Changing a nanobody against the bacterial ribonuclease VapC

Target, VapC: MAYLDTSVLGSYYCPETLSAAVNRALAALPAPAISPLVDVEFCSLLALKVRQRELTRAAAQKALAQFRQHLSDGYYQSLEIGAREYDIARTWLAGFNTPLRTLDALHLACAHAHGRTLWTTDKPLAQAAHALGVNHRLLKV

Starting nanobody (VHH): QVQLQESGGGLVQAGGSLRLSCAVSGITFSNYNMYWYRQAPGKQRELVAIINIADLIYYADSAKGRFTISRDNTKNTVYLQMDNLKPEDTAVYYCNASFGRRGYWGQGTQVTVSS

Structure prediction before any mutation:
């Protein structure tokens, strides 16, 4: 059972080198989980691509619509980030021995607290998960 | 039933061109991301190109500058125009349609590039 960080959604909905590997992995997965943080971050990713002229506004709207349709169809399970997840993330960061930033620590804490394997395309995040003993999968070519 | 049928393969001399088509039925085509893959004998299936519902396109390094993916939602068809073909492009070419949790595959079309 997997929790997907935003990097996985980015590769799935915005074609790039890792998209085929992400597509194969997700096709085999019965019930991927995300959080409201992933929802917000995906919107931010699309906004950035529009500002940088990598996407037109219309193309970004279509990508967002596809994601929203998958949410409405029940493709994703939504997991909460509450006080427990914030406490876990705070404790990891306060150890001062990882390169984690706030949002990545919250993804890891959400996956860990809910007993999910974190799926990511981000090598630094996967390395931090390994060091913290958090179940993870790095999606790569 | 969902059907993906590739066509347009064949034997071609190096430097030549082919246009592959993949006709899709049994789904709302405009909602599906479309992929071309290929598999050479003894090798793993590899990605060639992607076109999503937002018309965003990605090419594998082996395809950049020589291949062009396109889609026509009025004909429920995705195309792969292959130019300047090389013997290394010899493979079975497959189309794939993806929406949500499930993907659908065609049966493949053989492309053979002779030197």
């Amino acid at each position: 059972m997997a929790y997907l960080d935003t990097s996985v959604l980015g590769s799935y909905y915005c074609p790039e080198t890792l998209s085929a590997a992400v597509n194969r992995a997700l096709a085999a997965l019965p019930a991927p989980a995300i959080s409201p943080l992933v929802d917000v971050e995906f919107c931010s990713l699309l906004a950035l691509k529009v500002r940088q002229r990598e996407l037109t506004r219309a193309a970004a709207q279509k990508a967002l619509a596809q994601f929203r349709q998958h949410l409405s169809d029940g493709y994703y399970q939504s997991l909460e980030i509450g006080a427990r997840e914030y406490d876990i993330a705070r404790t990891w960061l306060a150890g001062f021995n990882t390169p984690l930033r706030t949002l990545d620590a919250l993804h890891l804490a959400c996956a860990h607290a809910h007993g999910r394997t974190l799926w990511t395309t981000d090598k630094p995040l996967a390395q931090a998960a390994h060091a913290l003993g958090v179940n993870h999968r790095l999606l790569k070519v | 039933q969902v059907q993906l049928q590739e066509s347009g393969g064949g034997l071609v001399q190096a430097g030549g061109s082919l246009r592959l088509s993949c006709a899709v039925s049994g789904i709302t085509f405009s909602n599906y991301n479309m992929y071309w893959y290929r598999q050479a004998p003894g090798k793993q299936r590899e990605l060639v190109a992607i076109i999503n519902i937002a018309d965003l396109i990605y090419y594998a390094d082996s395809a950049k500058g020589r291949f062009t993916i396109s889609r026509d939602n009025t004909k429920n068809t995705v195309y792969l125009q292959m130019d300047n073909l090389k013997p290394e492009d010899t493979a079975v070419y497959y189309c794939n349609a993806s929406f949500g949790r499930r993907g659908y595959w065609g049966q493949g079309t053989q492309v053979t590039v002779s030197s």

The site is mostly helical. The binder's CDR2 covers the target loop at P15, E16 and T17 and reaches the helix carrying K62 and Q66. CDR1 and nearby framework residues meet target A20, N23 and Q66, while CDR3 lies against target Y12, H70 and Y75. Numbering is sequential along each chain and follows no antibody scheme.

The structures, and whether a change helps, harms or preserves binding, are computed rather than measured. Each trial starts from the best design so far, called the reference, and its changes carry forward only if they improve on it.

1. With A54D and L56F, the nanobody is predicted to bind more loosely. In the reference, binder A54 rests against target A59 and K62, and binder L56 against target P15 and L55. The variant cannot be placed reliably, so its contacts are unknown. A charge and a larger ring may be hard to fit into this largely nonpolar patch.

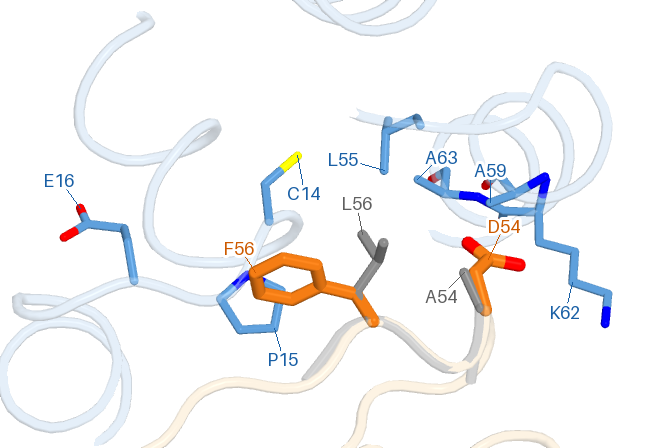
A54D and L56F laid onto the earlier pose near target P15, L55, A59 and K62, with old side chains gray, new ones orange and target residues blue. In every panel, a dashed line is a polar contact in that particular model; the text goes by what most predictions agree on, which may be fewer bonds.

2. Y35N falls below the reference in predicted binding. The CDR1 tyrosine lies against target N23, and the model with asparagine is too uncertain to read contacts from. The shorter side chain probably cannot replace the broad surface of the ring.

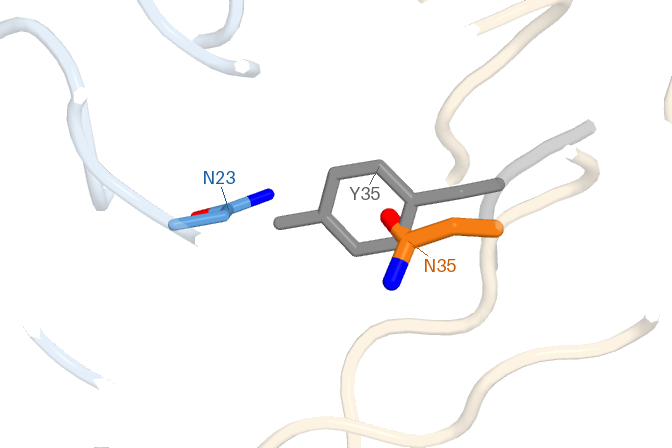
Y35N beside target N23.

3. Under I53V and G103E, the interface is expected to become stronger. Valine keeps isoleucine's contact with target Q66. Where glycine had no stable partner, E103 forms a salt bridge with target R24 and touches target A27; binder Y35 also gains a hydrogen bond to target N23. The charge pair is an appealing explanation, but the changes are not tested separately. Both enter the reference.

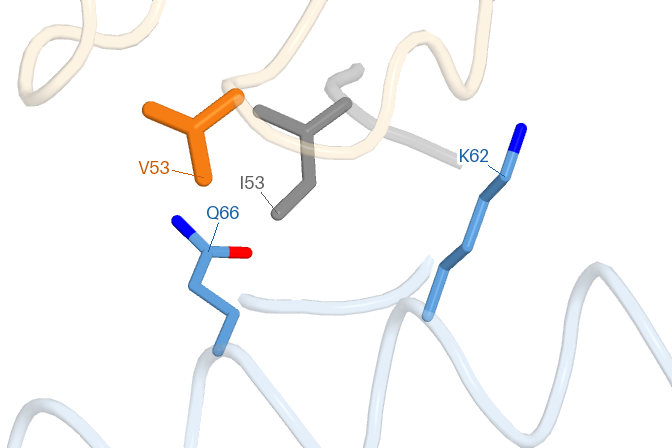
I53V beside target K62 and Q66.

4. With F99W and G100I in place, the binder is predicted to hold the target far better. Tryptophan keeps phenylalanine's contact with target H70 and adds Y75. In the reference G100 only grazes the surface, whereas I100 nestles against target L26, Y75 and Y76, and its backbone hydrogen-bonds to target Y12 and A27. Together the larger side chains probably bury more nonpolar surface, outweighing the loss of binder Y35's hydrogen bond. Both carry forward.

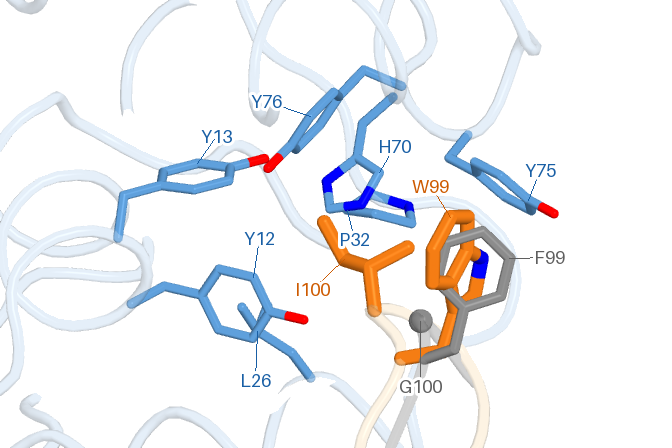
F99W and G100I among target Y12, L26, H70, Y75 and Y76.

5. Y58L with S98A weakens predicted binding. Leucine still meets target P15 and E16, but loses tyrosine's contact and hydrogen bond with target T17. Alanine cannot make serine's hydrogen bond to target N23. Each change removes a hydroxyl group, and either could account for the loss.

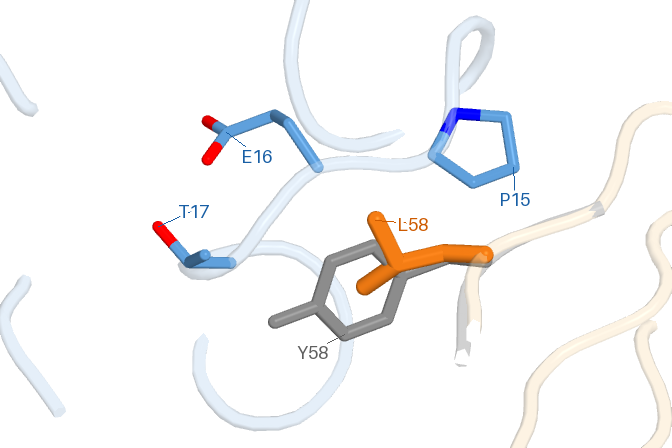
Y58L beside target P15, E16 and T17.

6. R101G gives a nanobody modelled to bind more tightly. Arginine lay against target P30 and Y75 and bonded to the P30 backbone; glycine only brushes that region. Elsewhere, binder S98 gains a hydrogen bond to target Y12 and W99 reaches target D73, although binder D55 loses a salt bridge to target K62. Glycine's small size and flexible backbone may let its CDR3 neighbours settle better. This becomes the reference.

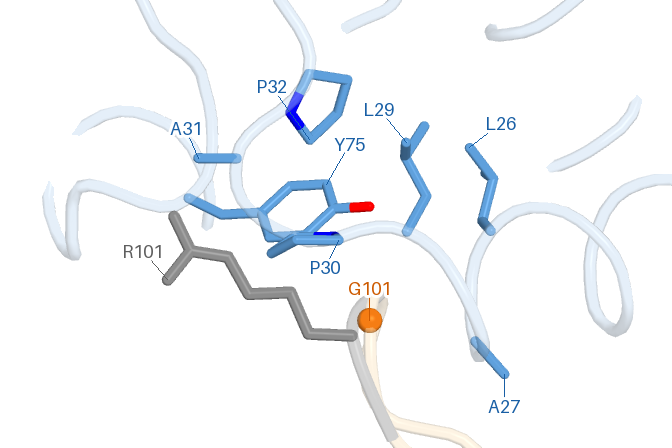
R101G near target L26, A27, L29, P30 and Y75.

7. For W99E with I100F, the prediction places binding below the reference. Glutamate hydrogen-bonds to target H70 and touches Y75, but gives up tryptophan's packing against target H70 and D73. Phenylalanine keeps isoleucine's partners and adds target P32, while binder S98 loses its bond to target Y12. Reaching more residues need not mean fitting better, and removing water from a carboxylate may also be costly.

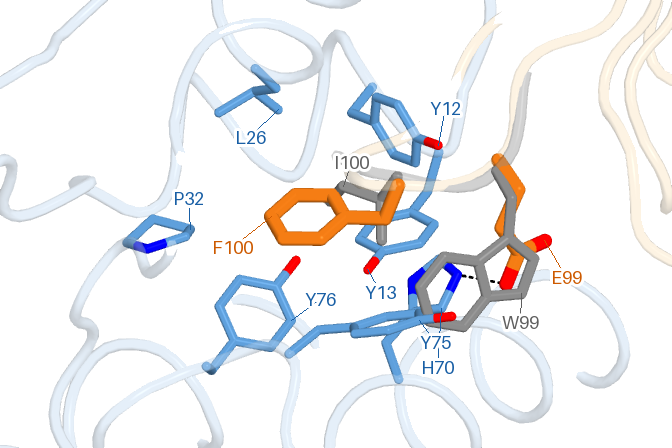
W99E and I100F among target Y12, L26, P32, H70 and Y75.

8. Under S98G and R102A, the computed interface becomes weaker. Glycine loses serine's hydrogen bonds to target Y12 and N23, and the backbone of binder I100 also lets go of Y12. A102 gains a backbone hydrogen bond with target A27, which apparently does not make up for the disrupted polar network.

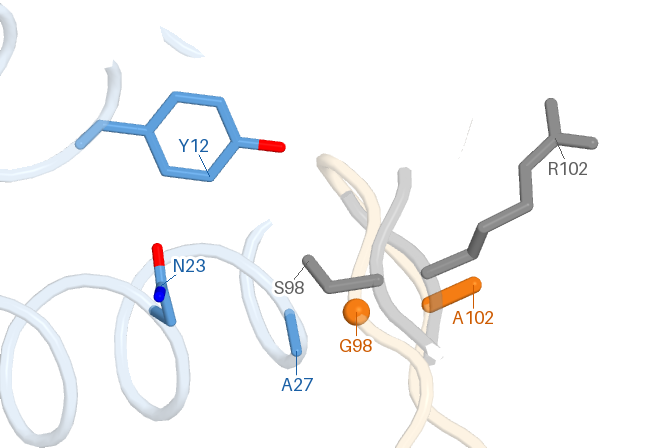
S98G and R102A near target Y12, N23 and A27.

9. With N31V and Y58G in place, the binder is expected to bind far worse. Position 31 makes only glancing contact either way. Glycine at 58 removes the ring covering target P15, E16 and T17, along with the hydrogen bond to T17, and binder S98 loses its bonds too. Uncovering this loop is a plausible cause, though N31V may contribute.

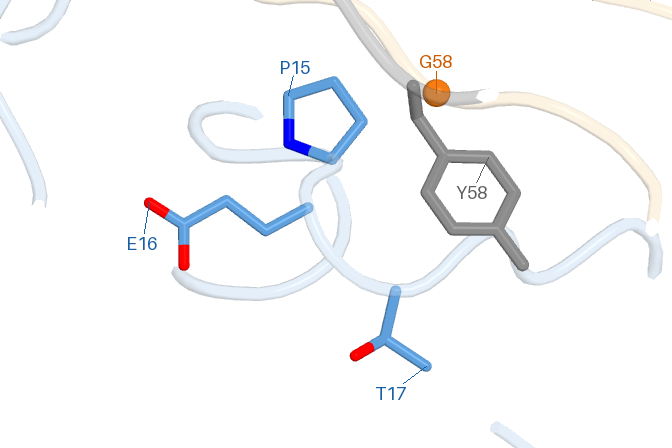
Y58G beside target P15, E16 and T17.

10. V53K greatly weakens predicted binding. Lysine keeps the contact with target Q66 and even adds a hydrogen bond to target Q69. In CDR3, however, S98, W99 and I100 lose contacts with target Y12, D73 and L26, respectively. A long, charged side chain may disturb how the binder sits, but the contacts do not clearly explain so large a drop.

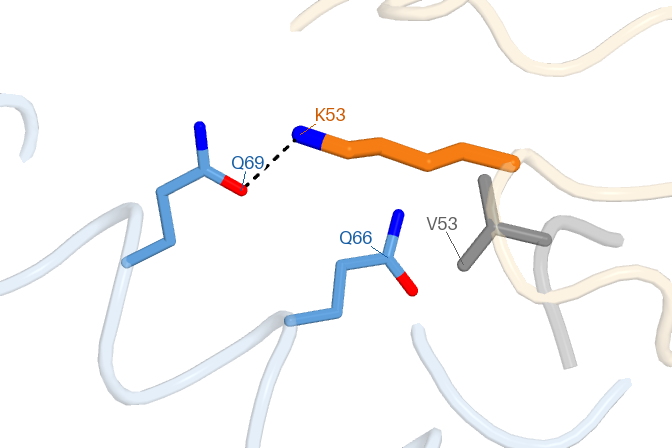
V53K beside target Q66 and Q69.

11. With Y35I and Y58N, the nanobody is modelled to bind much more loosely. Binder Y35 covered target A20 and N23, and Y58 covered the target loop from P15 to T17. Both replacements merely skim these surfaces, and the hydrogen bond to T17 disappears. This suggests that smaller side chains cannot supply the reach and area of the aromatic rings.

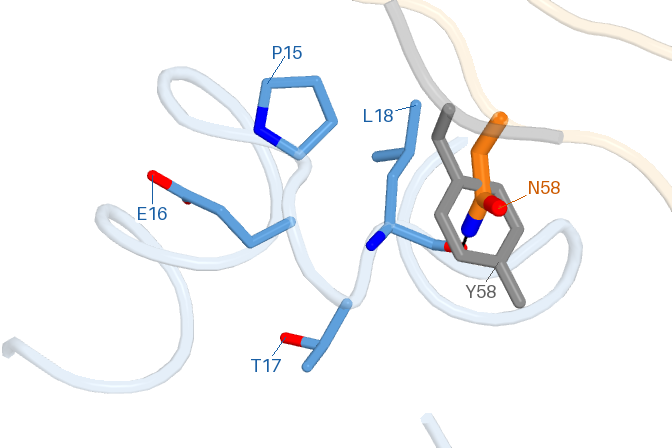
Y58N near target P15, E16, T17 and L18.

12. N33T with G101A comes out below the reference in computed binding. Threonine loses asparagine's hydrogen bonds to target Y12 and Q66, while alanine, like glycine, hardly engages the target. Binder E103 and W105 also lose their hold on target R24. The cost could come from the missing amide, a less flexible CDR3, or both.

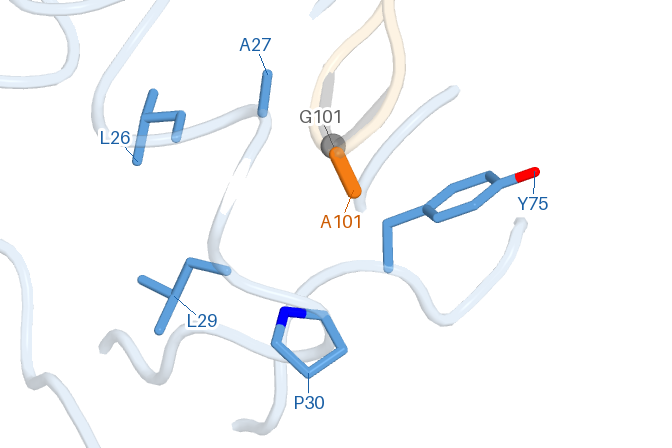
G101A near target L26, A27, L29 and Y75.

13. Under I57L and Y58N, the interface is predicted to become much weaker. Position 57 stays at the fringe of target P15. N58 hydrogen-bonds to the backbone of target P15 and E16, but tyrosine's packing is gone, as are the bonds from binder S98. Polar contacts seem a poor substitute for the ring, although a share for I57L cannot be excluded.

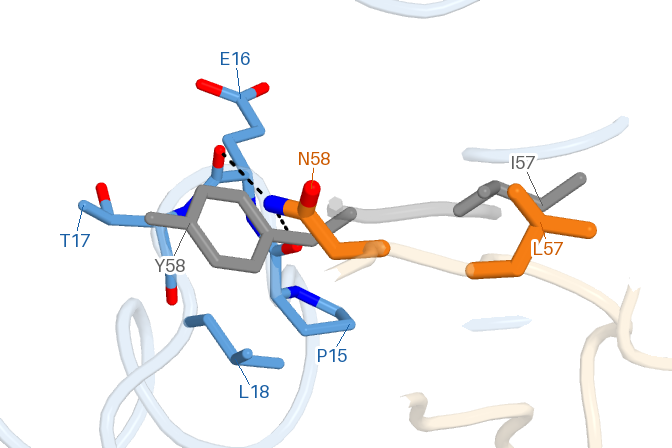
I57L and Y58N beside target P15, E16, T17 and L18.

14. With I100F and E103Q in place, the binder is expected to bind worse. Phenylalanine reaches target P32 but loses target L26. Glutamine bonds to the backbone of target N23 and, being neutral, cannot keep the salt bridge to target R24; binder W105 leaves R24 as well. This fits a useful role for the negative charge, but I100F also appears in trial 7's setback.

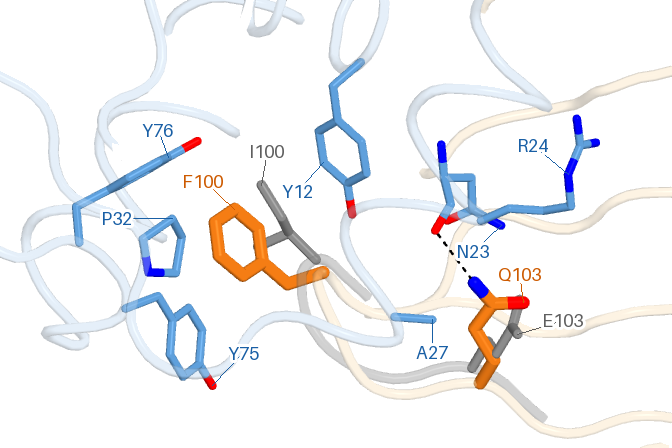
I100F and E103Q among target Y12, N23, R24, P32 and Y75.

15. Y35F has little effect on predicted binding. Phenylalanine sits against target A20 and N23 just as tyrosine does, with some contacts exchanged elsewhere. Read alongside Y35N, this suggests that the ring matters here and its hydroxyl is dispensable. The reference keeps Y35.

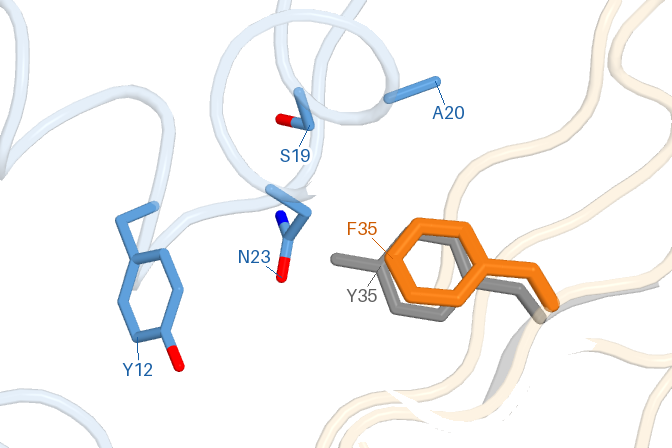
Y35F near target Y12, S19, A20 and N23.

16. With I50V and S98R, the nanobody is predicted to bind far more loosely. Position 50 trades target P15 for L18. Arginine stretches across target N23, R24 and A27, bringing its positive charge close to that of R24. The whole binder shifts, and its N33, L47 and L56 lose contacts with target Q66, A20 and P15, respectively. Bulk and repulsion may drive the movement, perhaps with help from I50V.

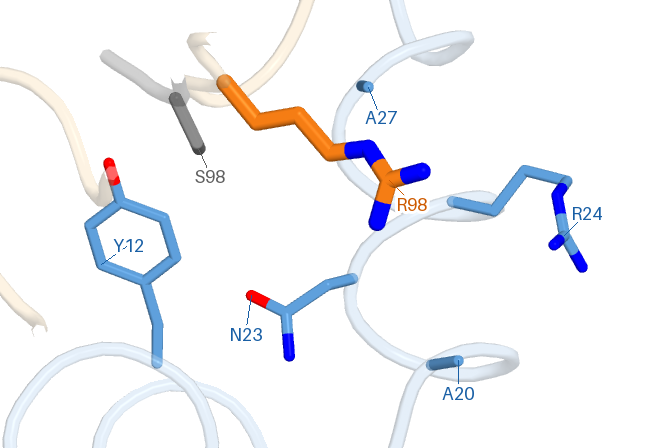
S98R among target Y12, N23, R24 and A27.

17. For N31R with D55P, modelled binding falls below the reference. Neither position has much contact before or after, so direct interactions explain little. Binder A54 and L56, however, lose their packing against target K62 and A59. Proline restricts the backbone and may reshape the CDR2 turn between them.

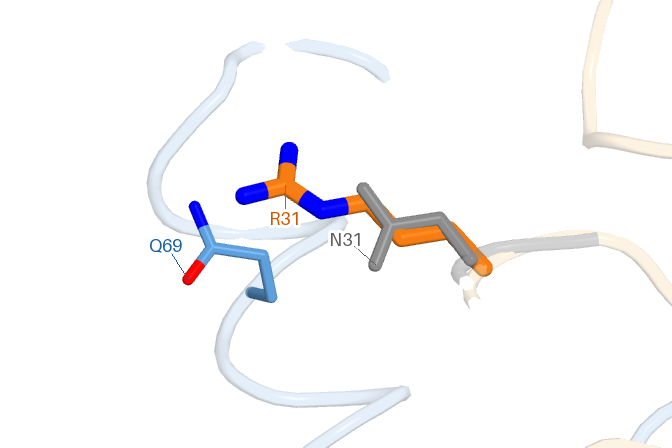
N31R near target Q69.

18. Under R102Y, the interface is expected to become weaker. Arginine only grazes target A27, and tyrosine adds just a light touch on target Y75. Binder S98, W99 and I100 lose contacts with target Y12, D73 and L26, despite gains elsewhere. The effect is probably indirect, through the shape of CDR3.

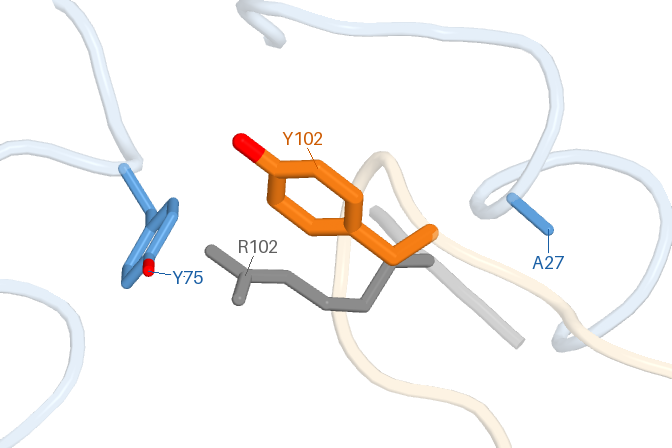
R102Y near target A27 and Y75.

The best design overall is the reference from trial 6. It carries I53V, F99W, G100I, R101G and G103E, has a confidently modelled interface, and is predicted to bind far better than the starting nanobody.

Final nanobody: QVQLQESGGGLVQAGGSLRLSCAVSGITFSNYNMYWYRQAPGKQRELVAIINVADLIYYADSAKGRFTISRDNTKNTVYLQMDNLKPEDTAVYYCNASWIGREYWGQGTQVTVSS

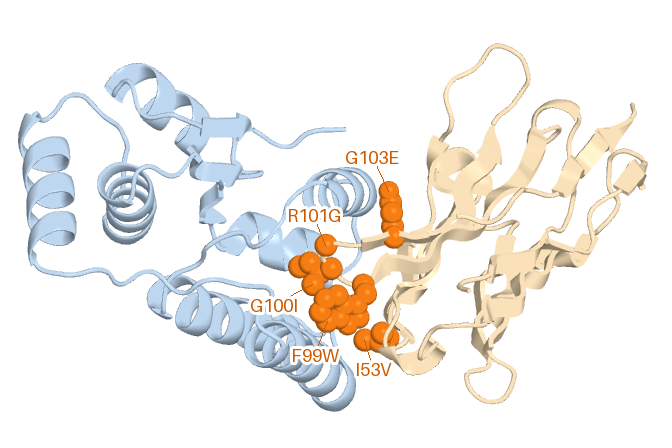
The final complex, with the target pale blue, the binder pale orange and side chains that differ from the start as orange spheres.

Against this target, the predictions favor a CDR3 that combines nonpolar packing with well-placed polar groups. Tryptophan at binder position 99 lies against target H70 and D73, isoleucine at 100 fills the patch formed by target Y12, L26, Y75 and Y76, and glutamate at 103 pairs with target R24. These arrive in paired changes, so their individual shares are uncertain, whereas glycine at 101 improves on arginine by itself. Small polar residues, binder N33 and S98, supply hydrogen bonds to target Y12, N23 and Q66.

Outside CDR3, the predictions favor an aromatic ring at binder position 35 over target A20 and N23, a compact nonpolar residue at 53, and tyrosine at 58 over target P15 to T17, though Y58 is only ever replaced alongside another change. They disfavor lysine at 53 and tyrosine at 102. With the caution due to paired changes, they also argue against shrinking Y58, removing the hydroxyl at 98, putting phenylalanine at 100, altering the CDR2 turn at 54 to 56, and bringing more positive charge close to target R24.